The target was an HTH cro/C1-type domain-containing protein from Bradyrhizobium.

Target sequence: MSELRAATRQPTARTGIIEFDGARGIVSIPCTISDVSGTGARLKLDWSLSFPKEAALIFADGLRKPCRVAWQKRRLLGVAFADGVASLDEQALMMTEAEQALHRQHIGAQVRGAREARGYTELQIANFIGVSPDYVSRAENGEVSIPLHQLTHIADLLLVDLDSLVAGPPSIGLPTASEVELAAE

Starting minibinder sequence: STDPDPLNLAAMADLLLSPDEEIRRSNARNVRENIDGIRRKVEEYRQKDPALYEEMKKLVAEQLAQ

All structures and outcomes described here were computed, and none was tested by experiment.

On mutating the binder's glutamine 63 to serine, predicted binding improved. This position lay in helix 3, and neither side chain made a lasting contact with the target, so the contacts did not explain the gain. The variant became the current lead.

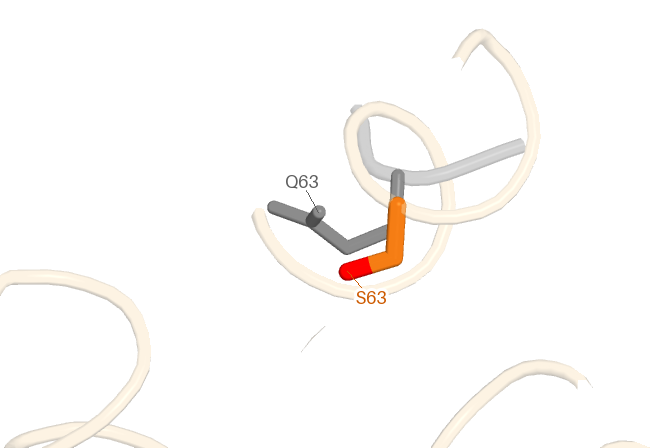
Glutamine 63 to serine, with the old side chain gray and the new one orange; target residues, blue in these close-ups, are too distant to appear here. These views use one predicted model apiece and draw its polar contacts as dashes; a bond that most other predictions lack is treated as absent in the text.

For proline 6 to tyrosine, in helix 1, predicted binding moved upward. Neither residue engaged the target steadily. Elsewhere, the salt bridge to the target's Arg24 passed from the binder's Asp14 and Glu55 to its Glu62, and binder Lys41 left target Trp47. Removing a rigid proline may have let the helix settle differently, though the contacts gave no direct explanation. This variant, carrying both Ser63 and Tyr6, became the current lead.

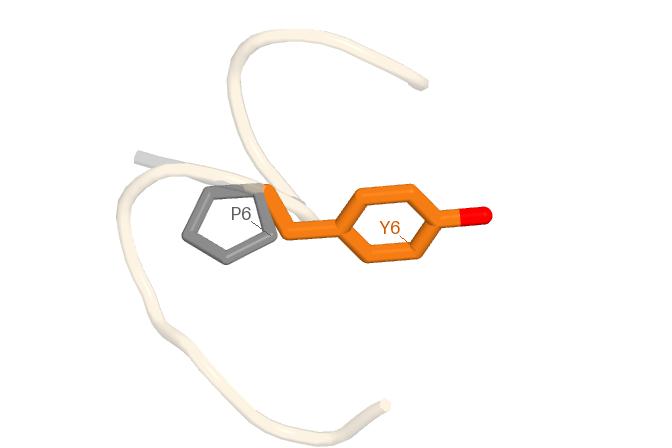
Proline 6 to tyrosine, with no target residue near enough to be drawn.

The next variant changed methionine 12 to phenylalanine, and the computed verdict was destabilizing for binding. Both side chains rested against the target's Trp47 and Leu49 from helix 1. Around them the fit shifted: binder Leu15 reached target Ser50 and Phe51, while binder Pro4 left target Pro30. A flexible methionine probably molded itself to this hydrophobic surface better than a rigid ring could. The current lead kept Met12.

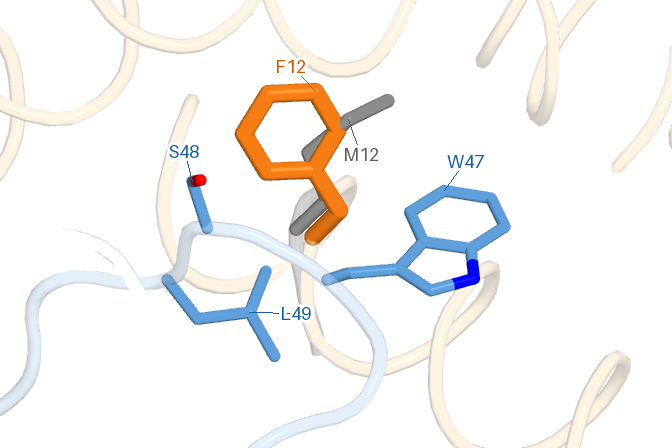
Methionine 12 to phenylalanine, beside target Trp47, Ser48 and Leu49.

Our calculations indicated that asparagine 27 to glutamine, in helix 2, was roughly neutral toward complex formation. Asparagine lay against the target's Ser50 and hydrogen-bonded to its backbone. The longer glutamine kept that bond, added one to the backbone of target Ser48, and leaned on Leu49 instead. Preserving the amide and its backbone partner seemed sufficient, and the added bond brought no net benefit. The current lead was unchanged.

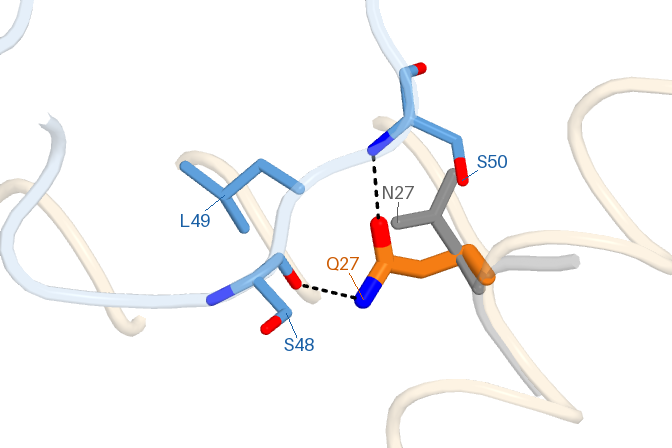
Asparagine 27 to glutamine, near target Ser48, Leu49 and Ser50.

Once leucine 15 was changed to tyrosine, the modelled interaction with the target was undermined. Leucine, in helix 1, sat against the target's Phe20 and Leu49. Tyrosine gave up those partners for target Val27, Phe51 and Pro52, and formed a hydrogen bond to the backbone of Asp21. The larger, more polar side chain apparently could not fit where leucine had, and its new contacts did not compensate. Leu15 was retained.

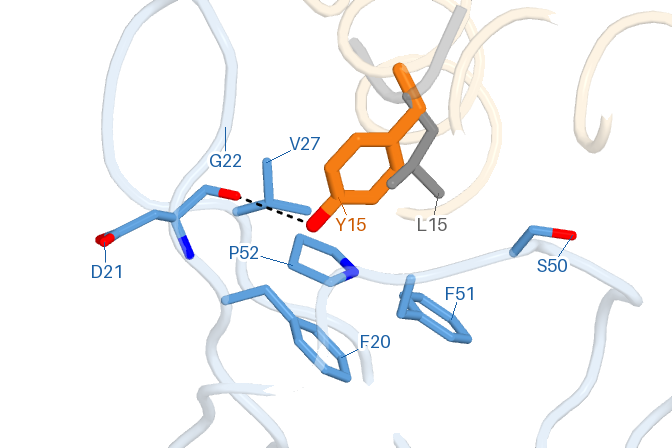
Leucine 15 to tyrosine, among target Phe20, Asp21, Gly22, Val27, Ser50, Phe51 and Pro52.

With leucine 15 to aspartate, predicted binding suffered badly. Aspartate only grazed the target's Phe20 and Ser50, and binder Asn27 also lost its hold on Ser50. A short, charged side chain is costly to shield from water and covers little hydrophobic surface. Together with the tyrosine result, this suggested that the Phe20 and Leu49 patch needed a nonpolar partner of about leucine's size. The current lead stood.

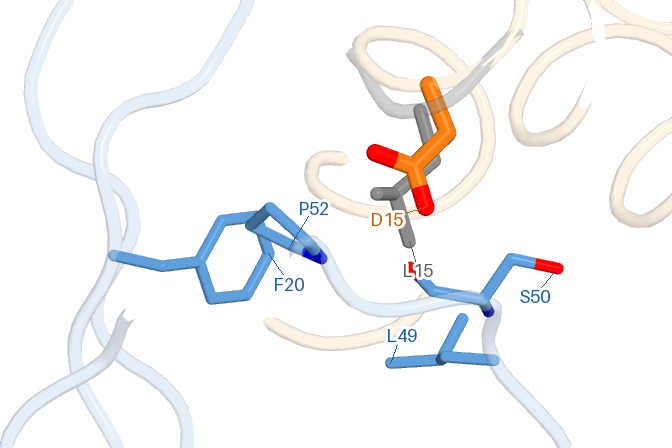
Leucine 15 to aspartate, with target Phe20, Leu49, Ser50 and Pro52.

For alanine 11 to glycine, predicted binding showed no clear movement. In the current lead, this helix 1 alanine merely brushed the target's Val27, Ile29 and Leu49, and glycine still brushed Val27 and Ile29. The methyl group seemed to contribute little, even though it lay at the interface. The mutation was not carried forward.

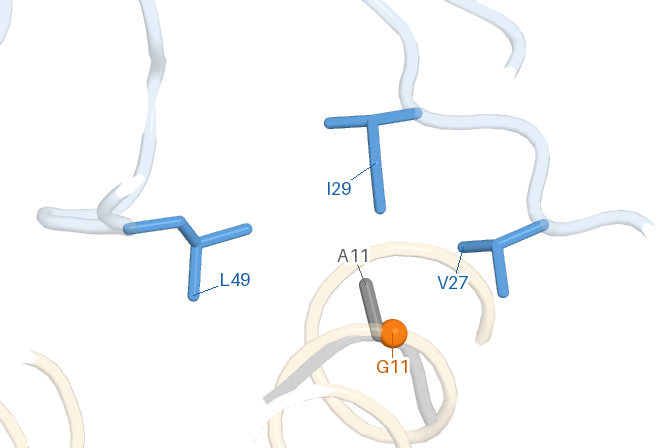
Alanine 11 to glycine, facing target Val27, Ile29 and Leu49.

Another variant changed leucine 9 to proline, which was computed to be strongly destabilizing for binding. Leucine had leaned on the target's Trp47, but with proline the binder could not be placed reliably on the target, so no new contacts could be read. Proline lacks the backbone hydrogen that a helix needs for its internal bonding, and it probably distorted helix 1 as well as removing a hydrophobic contact. The variant was dropped.

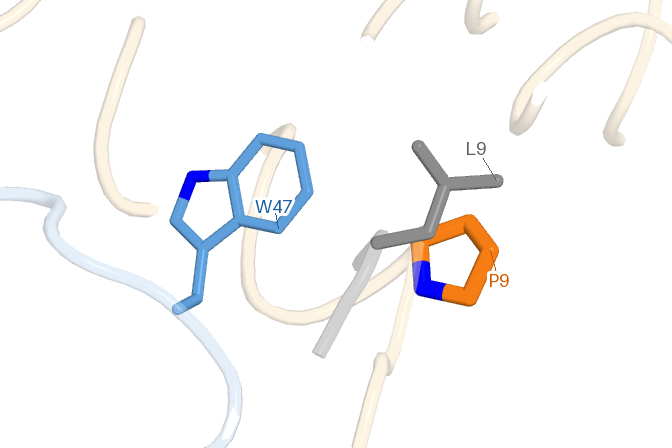
Leucine 9 to proline, next to target Trp47.

Our calculations indicated that isoleucine 38 to valine neither favored nor disfavored complex formation. Isoleucine reached from helix 2 to the target's Trp47, whereas the shorter valine made no persistent contact. Binder Lys41 moved against Trp47 and may have made up the difference, or the original contact may simply have been peripheral. The current lead kept Ile38.

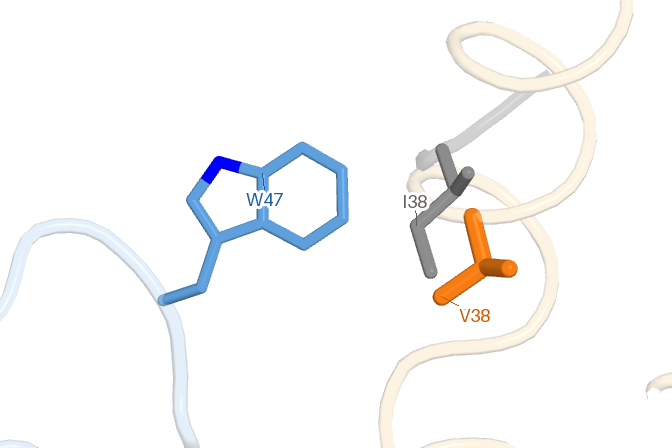
Isoleucine 38 to valine, near target Trp47.

Once leucine 7 was changed to lysine, the predicted interaction was preserved at about the level of the current lead. Leucine, in helix 1, lay against the target's Pro30. Lysine kept that contact, extended it to Ile29 and hydrogen-bonded to Ser28, all on a target strand. Its long hydrocarbon stem could plausibly stand in for leucine while its charged tip stayed near water. With no clear gain, the mutation was left behind.

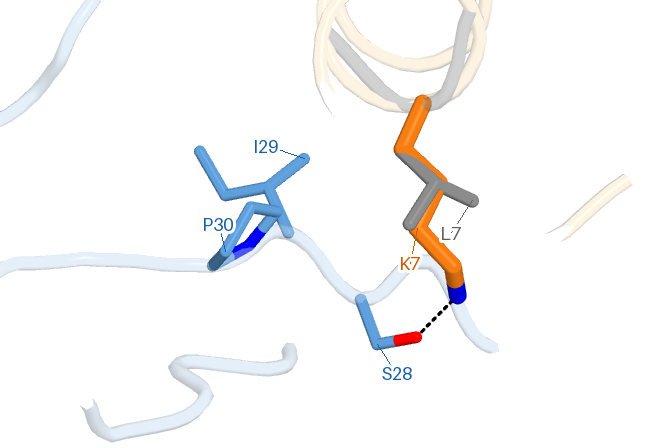
Leucine 7 to lysine, alongside target Ser28, Ile29 and Pro30.

In the case of leucine 17 to isoleucine, predicted binding was essentially unaffected. Leucine touched the target's Arg24 from helix 1, and isoleucine touched both Arg24 and the neighboring Ala23. The two side chains share their size and nonpolar character, and this target loop appeared indifferent to where they branched. Leu17 stayed in the current lead.

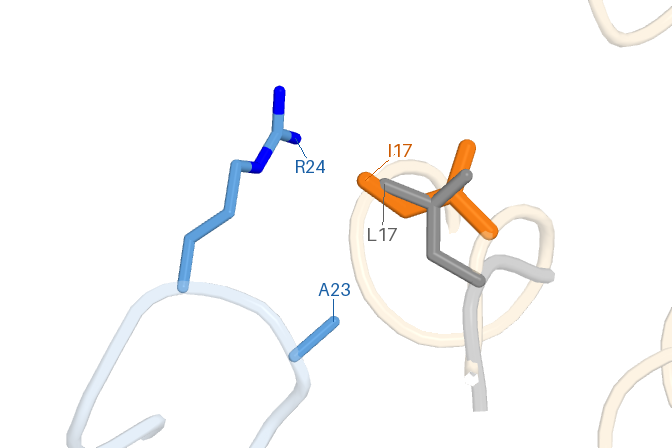
Leucine 17 to isoleucine, by target Ala23 and Arg24.

For asparagine 27 to arginine, predicted binding moved sharply downward. Asparagine had hydrogen-bonded to the backbone of the target's Ser50, but the arginine variant yielded no trustworthy binding arrangement to compare with it. Since glutamine had been tolerated, a little extra length was evidently acceptable. Arginine's much greater reach and positive charge probably did not suit such a close approach to the target backbone. The variant was set aside.

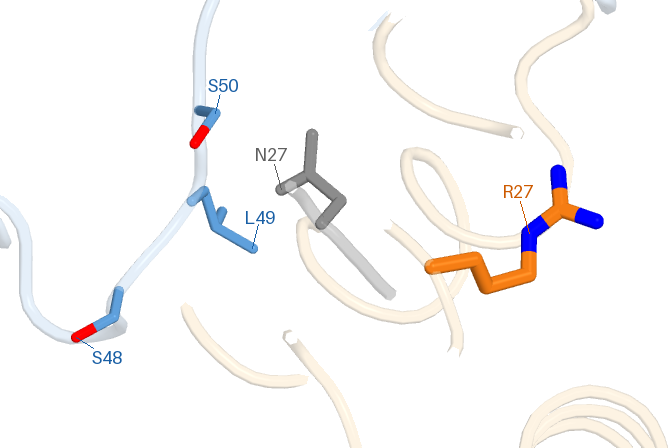
Asparagine 27 to arginine, laid onto the earlier design's pose, with target Ser48, Leu49 and Ser50.

Changing asparagine 8 to tryptophan, in helix 1, was modelled as destabilizing for binding. Asparagine rested against the target's Trp47, while the new ring spread across target Ile29, Leu45, Asp46, Trp47 and Leu49. However, binder Asp5 lost its hydrogen bond to Trp47, Met12 came away from that same target residue, and Pro4 left target Pro30. The bulky side chain seemed to gain its contacts at the expense of its neighbors. Asn8 was retained.

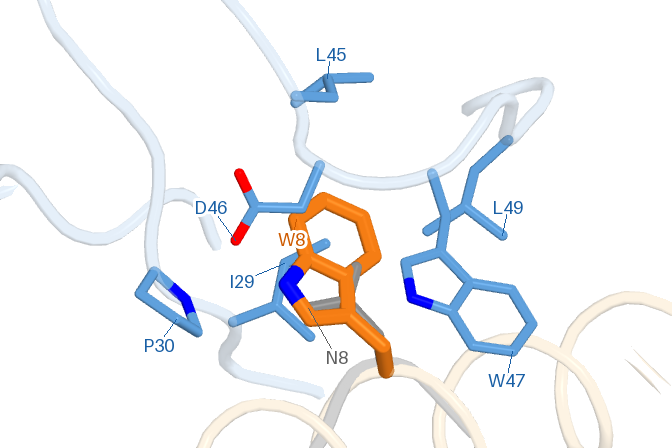
Asparagine 8 to tryptophan, amid target Ile29, Pro30, Leu45, Asp46, Trp47 and Leu49.

Our calculations indicated that asparagine 8 to glutamate disfavored complex formation. Glutamate still touched the target's Trp47, but it also pressed against Asp46, bringing negative charges together. As with tryptophan, the binder's Pro4 and Asp5 lost their target contacts. Charge repulsion probably contributed here, and both replacements were consistent with a preference for a compact, neutral residue. The current lead was unchanged.

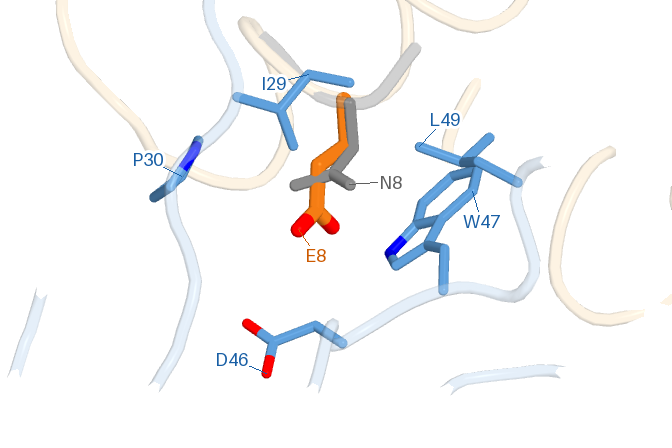
Asparagine 8 to glutamate, with target Ile29, Pro30, Asp46, Trp47 and Leu49.

Once leucine 9 was changed to methionine, the computed interaction remained about as strong as that of the current lead. Methionine lay against the target's Trp47 just as leucine had, and gains and losses elsewhere apparently balanced. Unlike proline, methionine is comfortable in a helix, which suggested that this position needed a helix-compatible hydrophobic residue rather than leucine specifically. The mutation was not adopted.

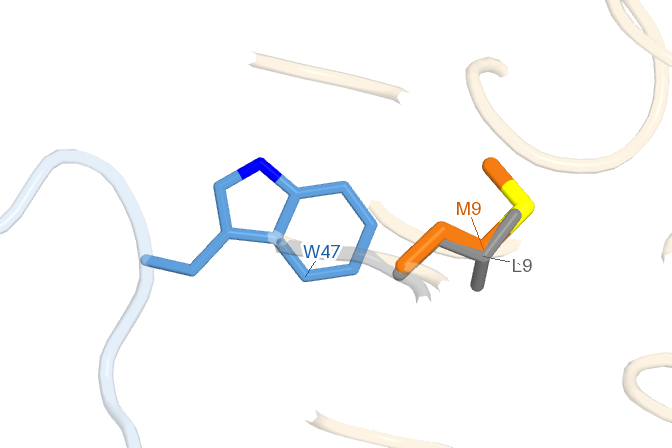
Leucine 9 to methionine, beside target Trp47.

The best design overall combined glutamine 63 to serine with proline 6 to tyrosine. It was predicted to bind far better than the starting design, with a confidently modelled interface, although neither mutated residue made steady contact with the target.

Final sequence: STDPDYLNLAAMADLLLSPDEEIRRSNARNVRENIDGIRRKVEEYRQKDPALYEEMKKLVAESLAQ

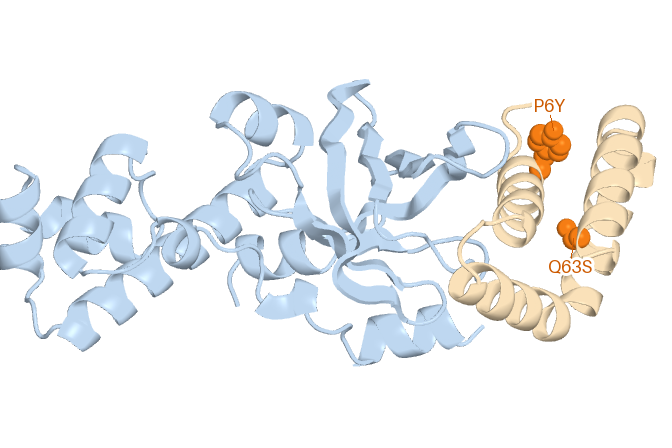
The whole final complex, with the target pale blue, the binder pale orange and the side chains that differ from the start shown as orange spheres.

The predictions favored a binder whose first helix covered the target's Phe20, Trp47 and Leu49 with medium-sized, nonaromatic hydrophobic side chains: leucine at 15, methionine at 12, and leucine or methionine at 9. Beside target Asp46 and Trp47, they favored the small, neutral asparagine at binder position 8. From helix 2, they favored an amide at 27, either asparagine or glutamine, bonding to the backbone of target Ser50. The binder's Ser26 and Asn30 also hydrogen-bonded to Ser50, and its Asp14 to the backbone of target Ala23 and Arg24, but these positions were not varied.

Binder positions 7, 11, 17 and 38 tolerated the substitutions tried, and salt bridges to target Arg24 came and went without tracking the outcome. The predictions argued against aromatic bulk at 8, 12 or 15, negative charge at 8 or 15, arginine at 27 and proline at 9. They favored preserving the close fit of this core over adding contacts to it, while keeping Tyr6 and Ser63 outside it.